The starting design is a nanobody that rests its CDR2 and CDR3 loops, along with a little framework, on a largely helical face of the flagellar biosynthesis repressor FlbT. All structures and binding effects here are computed estimates that experiments would have to confirm.

Target: MGMGGGLKITLRAGERIFVNGGVLKVDRKVSIELMNDVIFLLEQHVMKPEETTTPLRQLYFMVQMMLMDPALHMKARTMAKESVANLLASVSDGRILQGLMEVSGLLDTDRPFEALKKVRMLLPLEASSAKTHEPSKEVA

Starting design: QLQLVESGGGLVQAGGSMRLSCAASGSIKADTVGWHRQAPGKQRELVAAIFGKITLYDDSVKGRFTISRDNTKNTVYLQMNSLKVEDTAVYYCARSTTEDLFGKYWGQGTQVTVSS

The two are predicted to dock like this:
């Protein structure tokens, strides 16, 4: 057990955060600390429908739906597992393959928040094909 | 704010076809729009959804139903072919938008009844 407080997040004026089904908006720059384990999603990590232009981005959106819409949880999980299976059969990059096997296990044990974070880490690897890719800033 | 109005439901014989429409009062281009259905005594379930250029279907309707979107008319369609009695339900159009961090907005529903 390492030394650690809760997770600290700095939000800019007008920025929003999803926490356990609630949406918070701040009217000024603030720092908040998550004092226990919660499901959260920063506004900058929300995938928009028009951004689902690759198979990994489509997987991200399906897992995001598991978190954000309880009525869709089971169907989104089924679709995400099918997407992972198809990707495992077609992708040759070993780092992406390894990450996808982890995502598969997380979906099988119904851990979509952890699955979403893992998929987000794979997105830059997909984008590193023939074009320059700027690193994403990470905020947990 | 944004209103959704379903139309096109009714009574149809098994094996028949029907097209549902969901007209929105504003742009749905950046939304996830879906059709859900609720049969008597059951929970509402997703039938089909469209986001970006991607369509998703429940396994029970794959190959029989087609979801499509016309952004110039702000309308989403559900073409239902080879209808079965078990497709009988109230069909709801729903949208969610990332601008409201997935706030969900529902239409009033349209009844689809498939007779044998």
């Amino acid at each position: 057990m390492g030394m650690g407080g809760g997770l600290k997040i700095t939000l800019r004026a007008g920025e929003r955060i999803f926490v356990n089904g609630g949406v918070l908006k701040v009217d000024r720059k603030v720092s908040i600390e998550l004092m226990n384990d919660v499901i959260f999603l920063l506004e900058q990590h929300v995938m928009k429908p028009e951004e689902t232009t690759t198979p990994l981005r489509q997987l991200y959106f399906m897992v995001q739906m598991m978190l954000m819409d309880p009525a869709l949880h089971m169907k989104a999980r089924t679709m995400a597992k099918e997407s992972v299976a198809n990707l495992l059969a077609s992708v040759s990059d070993g780092r992406i393959l390894q990450g996808l096997m982890e995502v598969s296990g997380l979906l099988d044990t119904d851990r979509p928040f952890e699955a979403l974070k893992k998929v987000r880490m794979l997105l830059p690897l997909e984008a590193s094909s023939a074009k320059t890719h700027e690193p994403s800033k990470e905020v947990a | 704010q944004l209103q959704l109005v379903e139309s096109g439901g009714g009574l149809v014989q098994a094996g028949g076809s029907m097209r549902l429409s969901c007209a929105a009062s504003g742009s749905i281009k950046a939304d996830t729009v879906g059709w859900h259905r609720q049969a008597p005594g059951k929970q509402r379930e997703l039938v089909a959804a469209i986001f970006g250029k991607i369509t998703l279907y429940d396994d029970s309707v794959k190959g029989r139903f087609t979801i499509s979107r016309d952004n110039t008319k702000n309308t989403v369609y559900l073409q239902m072919n080879s209808l079965k009695v078990e497709d009988t339900a109230v069909y709801y159009c729903a949208r969610s938008t990332t601008e409201d961090l997935f706030g969900k907005y529902w239409g009033q529903g349209t009844q689809v009844t498939v007779s044998s």

Numbering is sequential along each chain. CDR2 lies against target Pro49, Gln58, Phe61 and Met79, while CDR3 reaches target Val46, Met68 and the strand residues Arg16 and Val23. Each mutant alters the parent, the best binder so far.

## Mutant 1

Q: Binder Ala30 grazes target Pro49 and Glu50, Thr32 grazes target Phe61, and Leu101 rests against target Arg16 and Val23. Would you expect A30W, T32M and L101T to help engagement?

A: No, they should hinder it. No reliable pose emerges to show why.

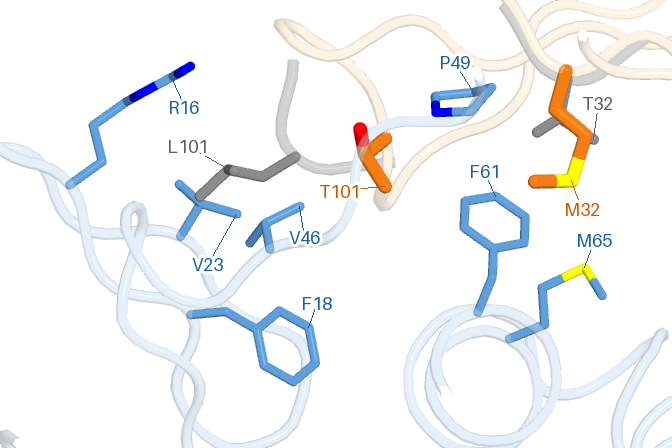
L101T and T32M overlaid on the parent's pose near target Arg16, Val23 and Phe61, with old side chains gray, new ones orange and target residues blue. Throughout, dashed lines are the polar contacts of just the one model drawn; only those that persist from model to model count as bonds in the text.

## Mutant 2

Q: Binder Thr97 has no steady target contact. How would T97E change the interaction?

A: It is predicted to weaken it. The pose is uncertain, leaving the cause open.

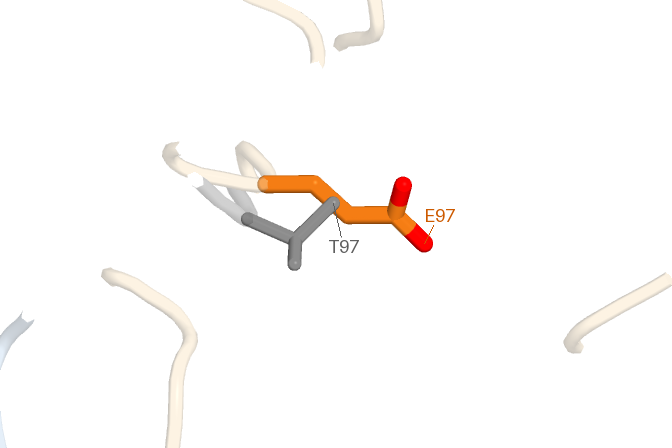
T97E, with no target residue close enough to draw.

## Mutant 3

Q: Binder Ala30 and Asp31 graze target Pro49, Phe51 meets target Pro49 and Phe61, and Phe102 meets target Val46, Gln64 and Met68. Would skipping A30L, D31I, F51W and F102R mean missing a better binder?

A: No, predicted binding declines, with no dependable pose. Arginine may suit that mostly nonpolar patch poorly, but its effect is not isolated.

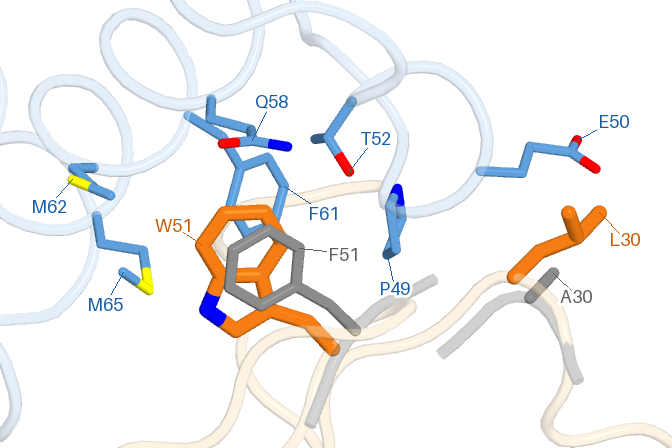
F51W and A30L near target Pro49, Glu50 and Phe61.

## Mutant 4

Q: Binder Phe51 lies against target Pro49 and Phe61. What is the call on F51W alone: keep, cut or indifferent?

A: Cut; modelled binding worsens. The pose is unresolved, though the larger ring may fit poorly in this parent.

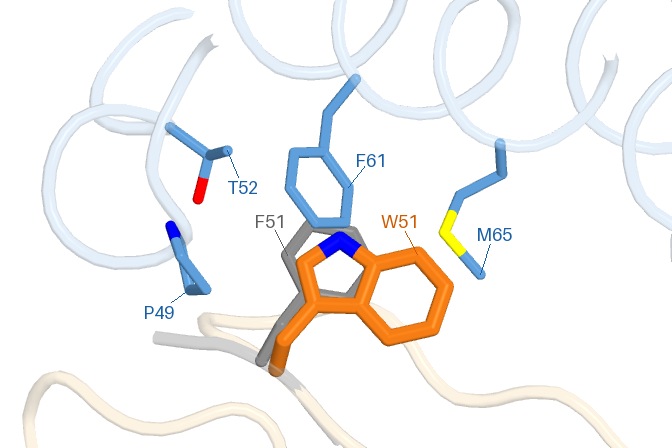
F51W near target Pro49, Phe61 and Met65.

## Mutant 5

Q: Binder Gly52 brushes target Pro49, Thr98 meets target Val46 and Lys48, and Phe102 meets target Val46, Gln64 and Met68. Would G52N, T98N and F102L mature affinity?

A: No, predicted affinity erodes sharply, and no clear pose forms. Poorer CDR3 packing is one possible cause.

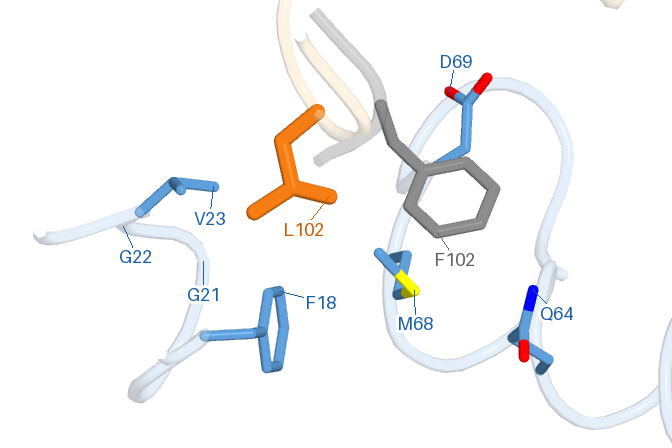
F102L near target Gln64 and Met68.

## Mutant 6

Q: Binder Phe51 meets target Pro49 and Phe61, and Thr98 meets target Val46 and Lys48. Binder Glu99 has a backbone hydrogen bond with target Arg16 and a salt bridge with target Lys48. Should F51W, T98V and E99L help engagement?

A: Yes, they should, and this becomes the parent. The pose shifts, and binder Trp51 adds contacts with target Met65 and Leu72. Val98 covers target Val46, Pro49, Phe61 and Met68, while Leu99 lies against target Arg16, Glu43 and Val46.

Broader nonpolar packing probably outweighs the lost salt bridge. Since F51W alone is unfavorable, the gain appears to need one or both CDR3 mutations.

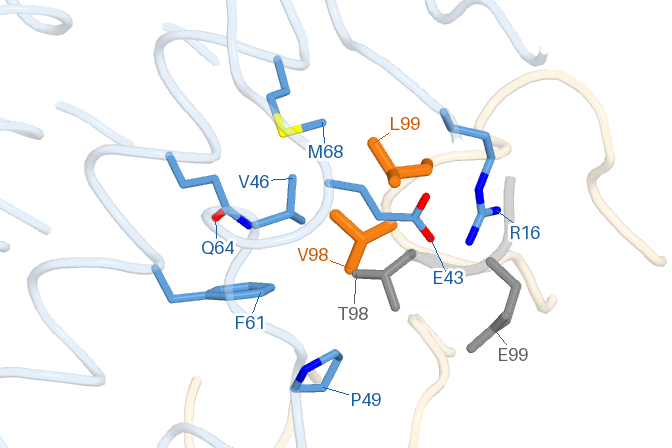
T98V and E99L near target Arg16, Val46, Phe61 and Met68.

## Mutant 7

Q: Binder Asp31 only grazes target Pro49. How would D31L change the interaction?

A: It is predicted to strengthen it, and is carried forward. Leucine also just grazes target Pro49, so local packing explains little. The benefit may be indirect, as binder Lys53 and Tyr57 gain backbone hydrogen bonds with target Thr52 and Lys75, respectively.

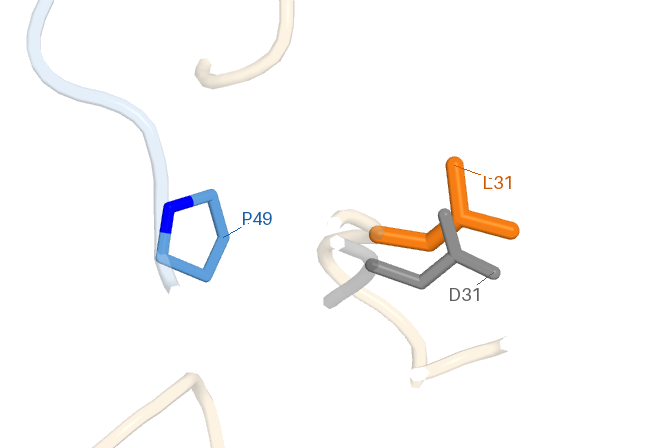
D31L beside target Pro49.

## Mutant 8

Q: Binder Lys53 rests against target Thr52 and Gln58, with a backbone hydrogen bond to the former. Would dropping K53G from the panel mean missing a better binder?

A: No, computed binding declines steeply. Glycine hardly reaches either residue, and binder Tyr57 and Asp59 lose their bonds to target Lys75. Lost packing or added flexibility may unsettle this parent's CDR2.

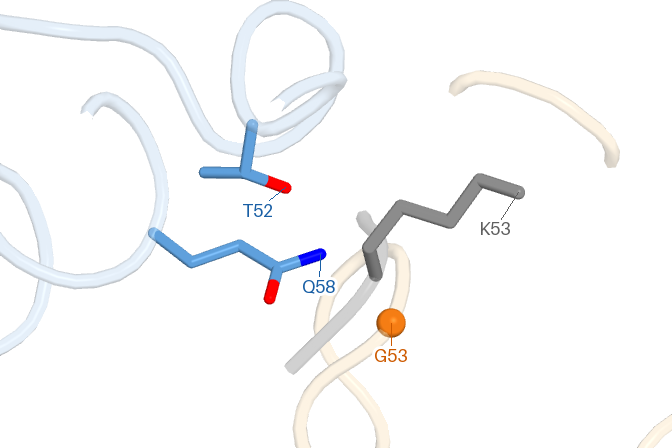
K53G beside target Thr52 and Gln58.

## Mutant 9

Q: Binder Trp51 meets target Phe61, Met65 and Leu72; Leu101 meets target Arg16, Val23, Glu43 and Val46; and Phe102 meets target Arg16. Keep or cut W51F, L101F and F102L?

A: Cut; predicted binding is far worse. Phe51 misses target Leu72, Phe101 touches only target Met68, and binder Leu102 has no steady partner. The combined loss of packing is probably responsible.

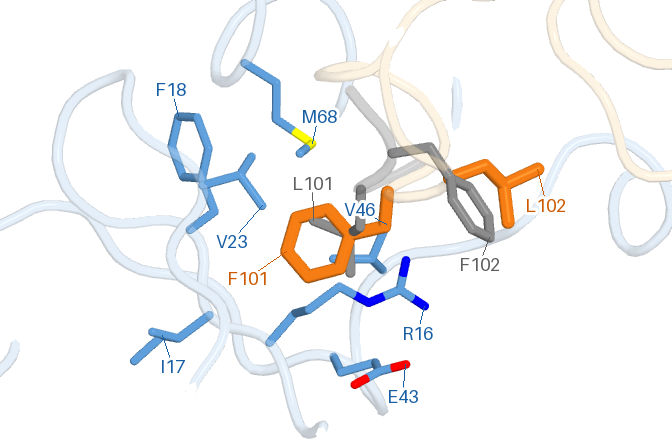
L101F and F102L near target Arg16, Val23 and Met68.

## Mutant 10

Q: Binder Leu31 grazes target Pro49, Trp51 meets target Phe61, Met65 and Leu72, and Lys53 meets target Thr52 and Gln58. Are L31I, W51E and K53S affinity-maturing?

A: No, expected affinity falls greatly. There is no trustworthy pose, but placing glutamate against a hydrophobic patch is a plausible cost.

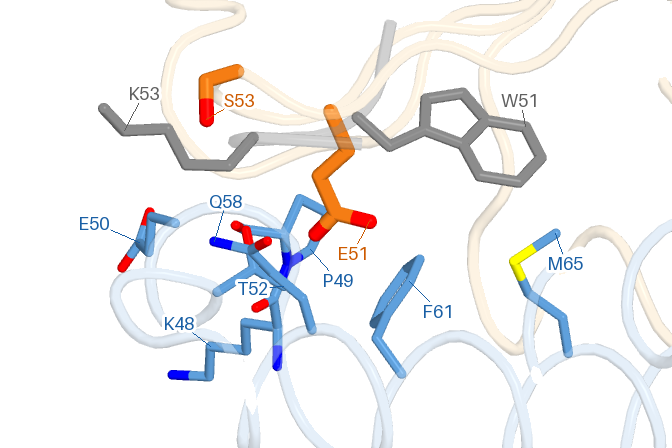
W51E and K53S overlaid on the parent's pose near target Thr52, Phe61 and Met65.

## Mutant 11

Q: Binder Lys53 contacts target Thr52 and Gln58, and Thr97 now hydrogen-bonds to target Asp69. Would you expect K53G and T97E to help?

A: No, they should greatly hinder engagement. The pose is uncertain, and K53G alone is already very costly here, so the glutamate's role is unclear.

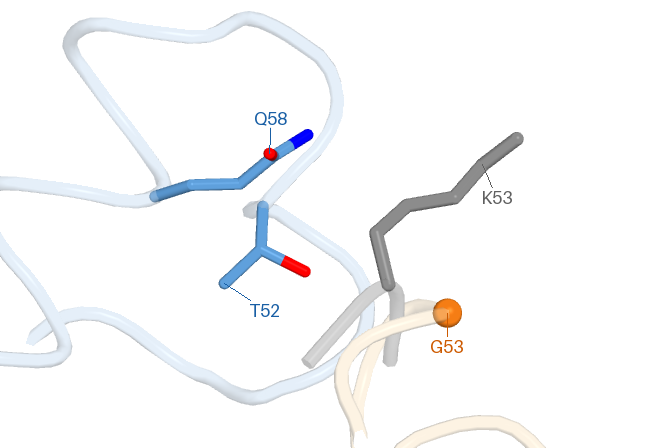
K53G overlaid on the parent's pose near target Thr52 and Gln58.

## Mutant 12

Q: Binder Leu31 grazes target Pro49, Lys53 contacts target Thr52 and Gln58, Thr97 bonds to target Asp69, and Leu101 meets target Arg16, Val23, Glu43 and Val46. How would L31D, K53G, T97E and L101T change the interaction?

A: They are predicted to strengthen it, giving a new parent. Glu97 forms a salt bridge with target Arg16, and Gly53 keeps the backbone bond to target Thr52. Binder Thr101 has no steady contact, while Leu99 gains target Val23.

K53G with T97E does badly without the other two mutations, so restoring binder Asp31, introducing Thr101, or both turns the result. Perhaps removing binder Leu101 frees target Arg16 to pair with the glutamate.

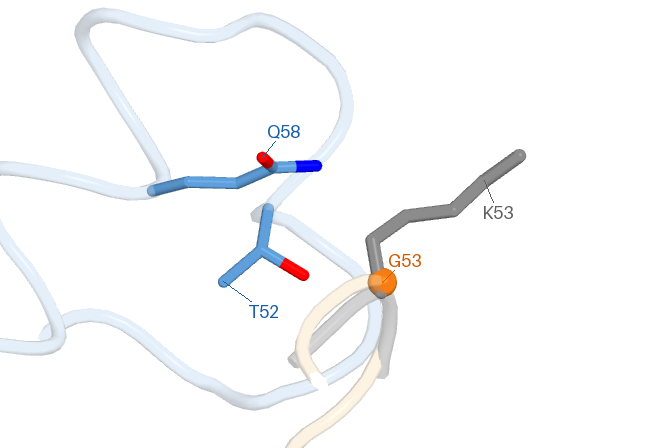
K53G near target Thr52 and Gln58.

## Mutant 13

Q: Binder Ala30 grazes target Pro49 and Glu50; Ile54 meets target Gln58, Phe61 and Met62; Val98 meets target Val46, Pro49, Phe61 and Met68; and binder Thr101 lacks a steady partner. Would skipping A30S, I54M, V98I and T101P forfeit a better binder?

A: No, modelled binding drops sharply. Pro101 gains target Val23, but Met54 loses target Phe61, Ile98 loses target Pro49, and the backbone bond to target Thr52 disappears. Shape seems to matter as well as hydrophobicity.

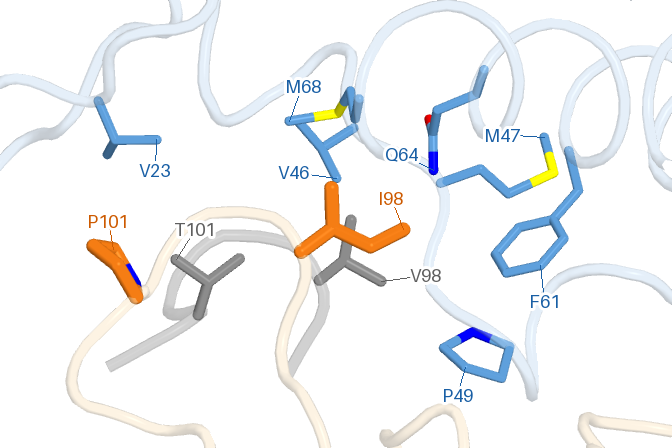
V98I and T101P near target Val23, Val46, Pro49 and Phe61.

## Mutant 14

Q: Binder Ala30 brushes target Pro49 and Glu50, and Gly53 has a backbone bond with target Thr52. Keep or cut A30H and G53A?

A: Keep; predicted binding improves, and both join the parent. His30 lies against target Glu50 and hydrogen-bonds to it. Ala53 retains the backbone bond and adds packing against target Thr52. Either mutation could supply the gain.

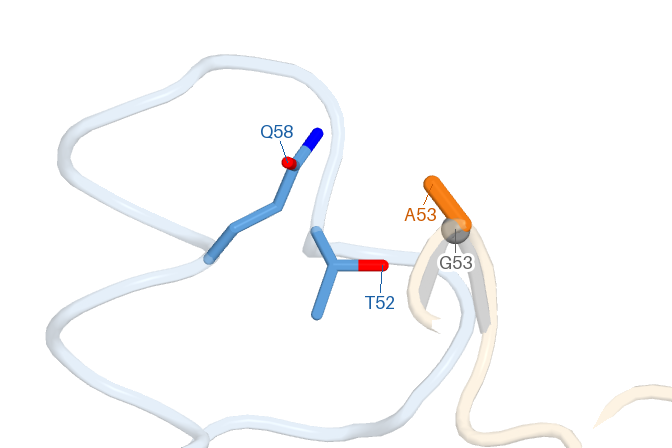
G53A beside target Thr52 and Gln58.

## Mutant 15

Q: Binder Val98 covers target Val46, Pro49, Phe61 and Met68, and Leu99 covers target Arg16, Val23, Glu43, Val46 and Met68. Would V98I and L99N mature affinity?

A: No, they erode predicted affinity. Ile98 loses target Met68, and binder Asn99 retains only a glancing contact with it. A shorter, polar side chain probably cannot replace leucine's packing.

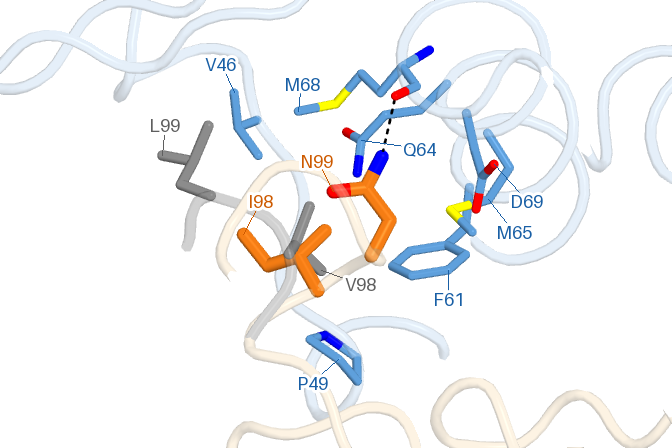
V98I and L99N near target Val46, Phe61 and Met68.

## Mutant 16

Q: Binder Lys29 grazes target Glu50, Leu56 rests on target Met79, and Tyr57 has a backbone bond with target Lys75. Should K29D, L56E and Y57F help engagement?

A: No, they should hinder it severely. Glu56 gains a salt bridge with target Lys75, and binder Phe57 keeps the backbone bond, although Leu46 loses target Leu72. These contacts do not readily explain so large a decline. Negative charge near target Glu50 or Met79 may contribute.

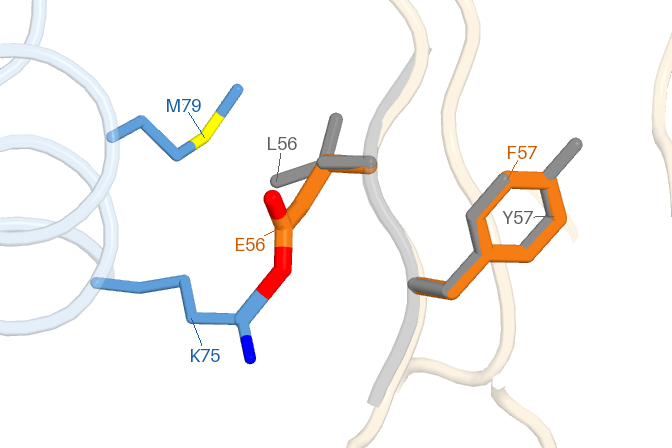
L56E and Y57F near target Lys75 and Met79.

## The resulting design

Mutant 14 is the best overall, predicted to bind far better than the start and with a confidently modelled interface. It carries A30H, F51W, K53A, T97E, T98V, E99L and L101T.

Final design: QLQLVESGGGLVQAGGSMRLSCAASGSIKHDTVGWHRQAPGKQRELVAAIWGAITLYDDSVKGRFTISRDNTKNTVYLQMNSLKVEDTAVYYCARSEVLDTFGKYWGQGTQVTVSS

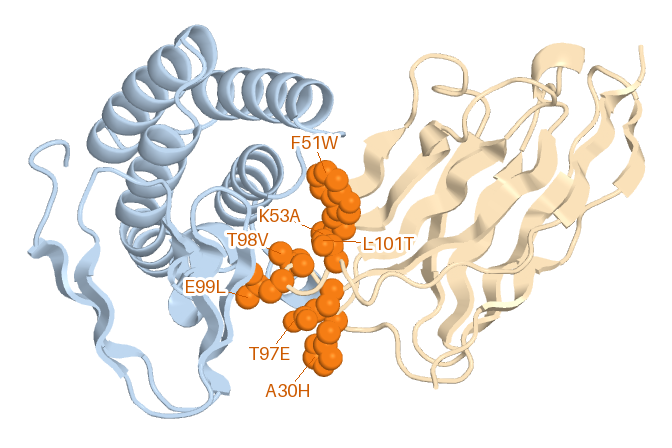
The final complex, with the target pale blue, the binder pale orange and side chains that differ from the start as orange spheres.

The predictions favor a closely fitted hydrophobic center. Binder Trp51, Ile54 and Val98 surround target Phe61, Leu99 spans target Val23, Val46 and Met68, and Leu56 covers target Met79. Around this they favor polar pairings: binder His30 with target Glu50, Glu97 with target Arg16, and Asp59 with target Lys75. Backbone hydrogen bonds link the small binder Ala53 to target Thr52, and Tyr57 to target Lys75.

They disfavor combinations that put acids at binder positions 51 or 56, asparagine or isoleucine at 98, or asparagine at 99, though none of these is tested alone. Context matters too: F51W and T97E each weaken predicted binding as single mutations, so they are best carried with the mutations that accompany their gains.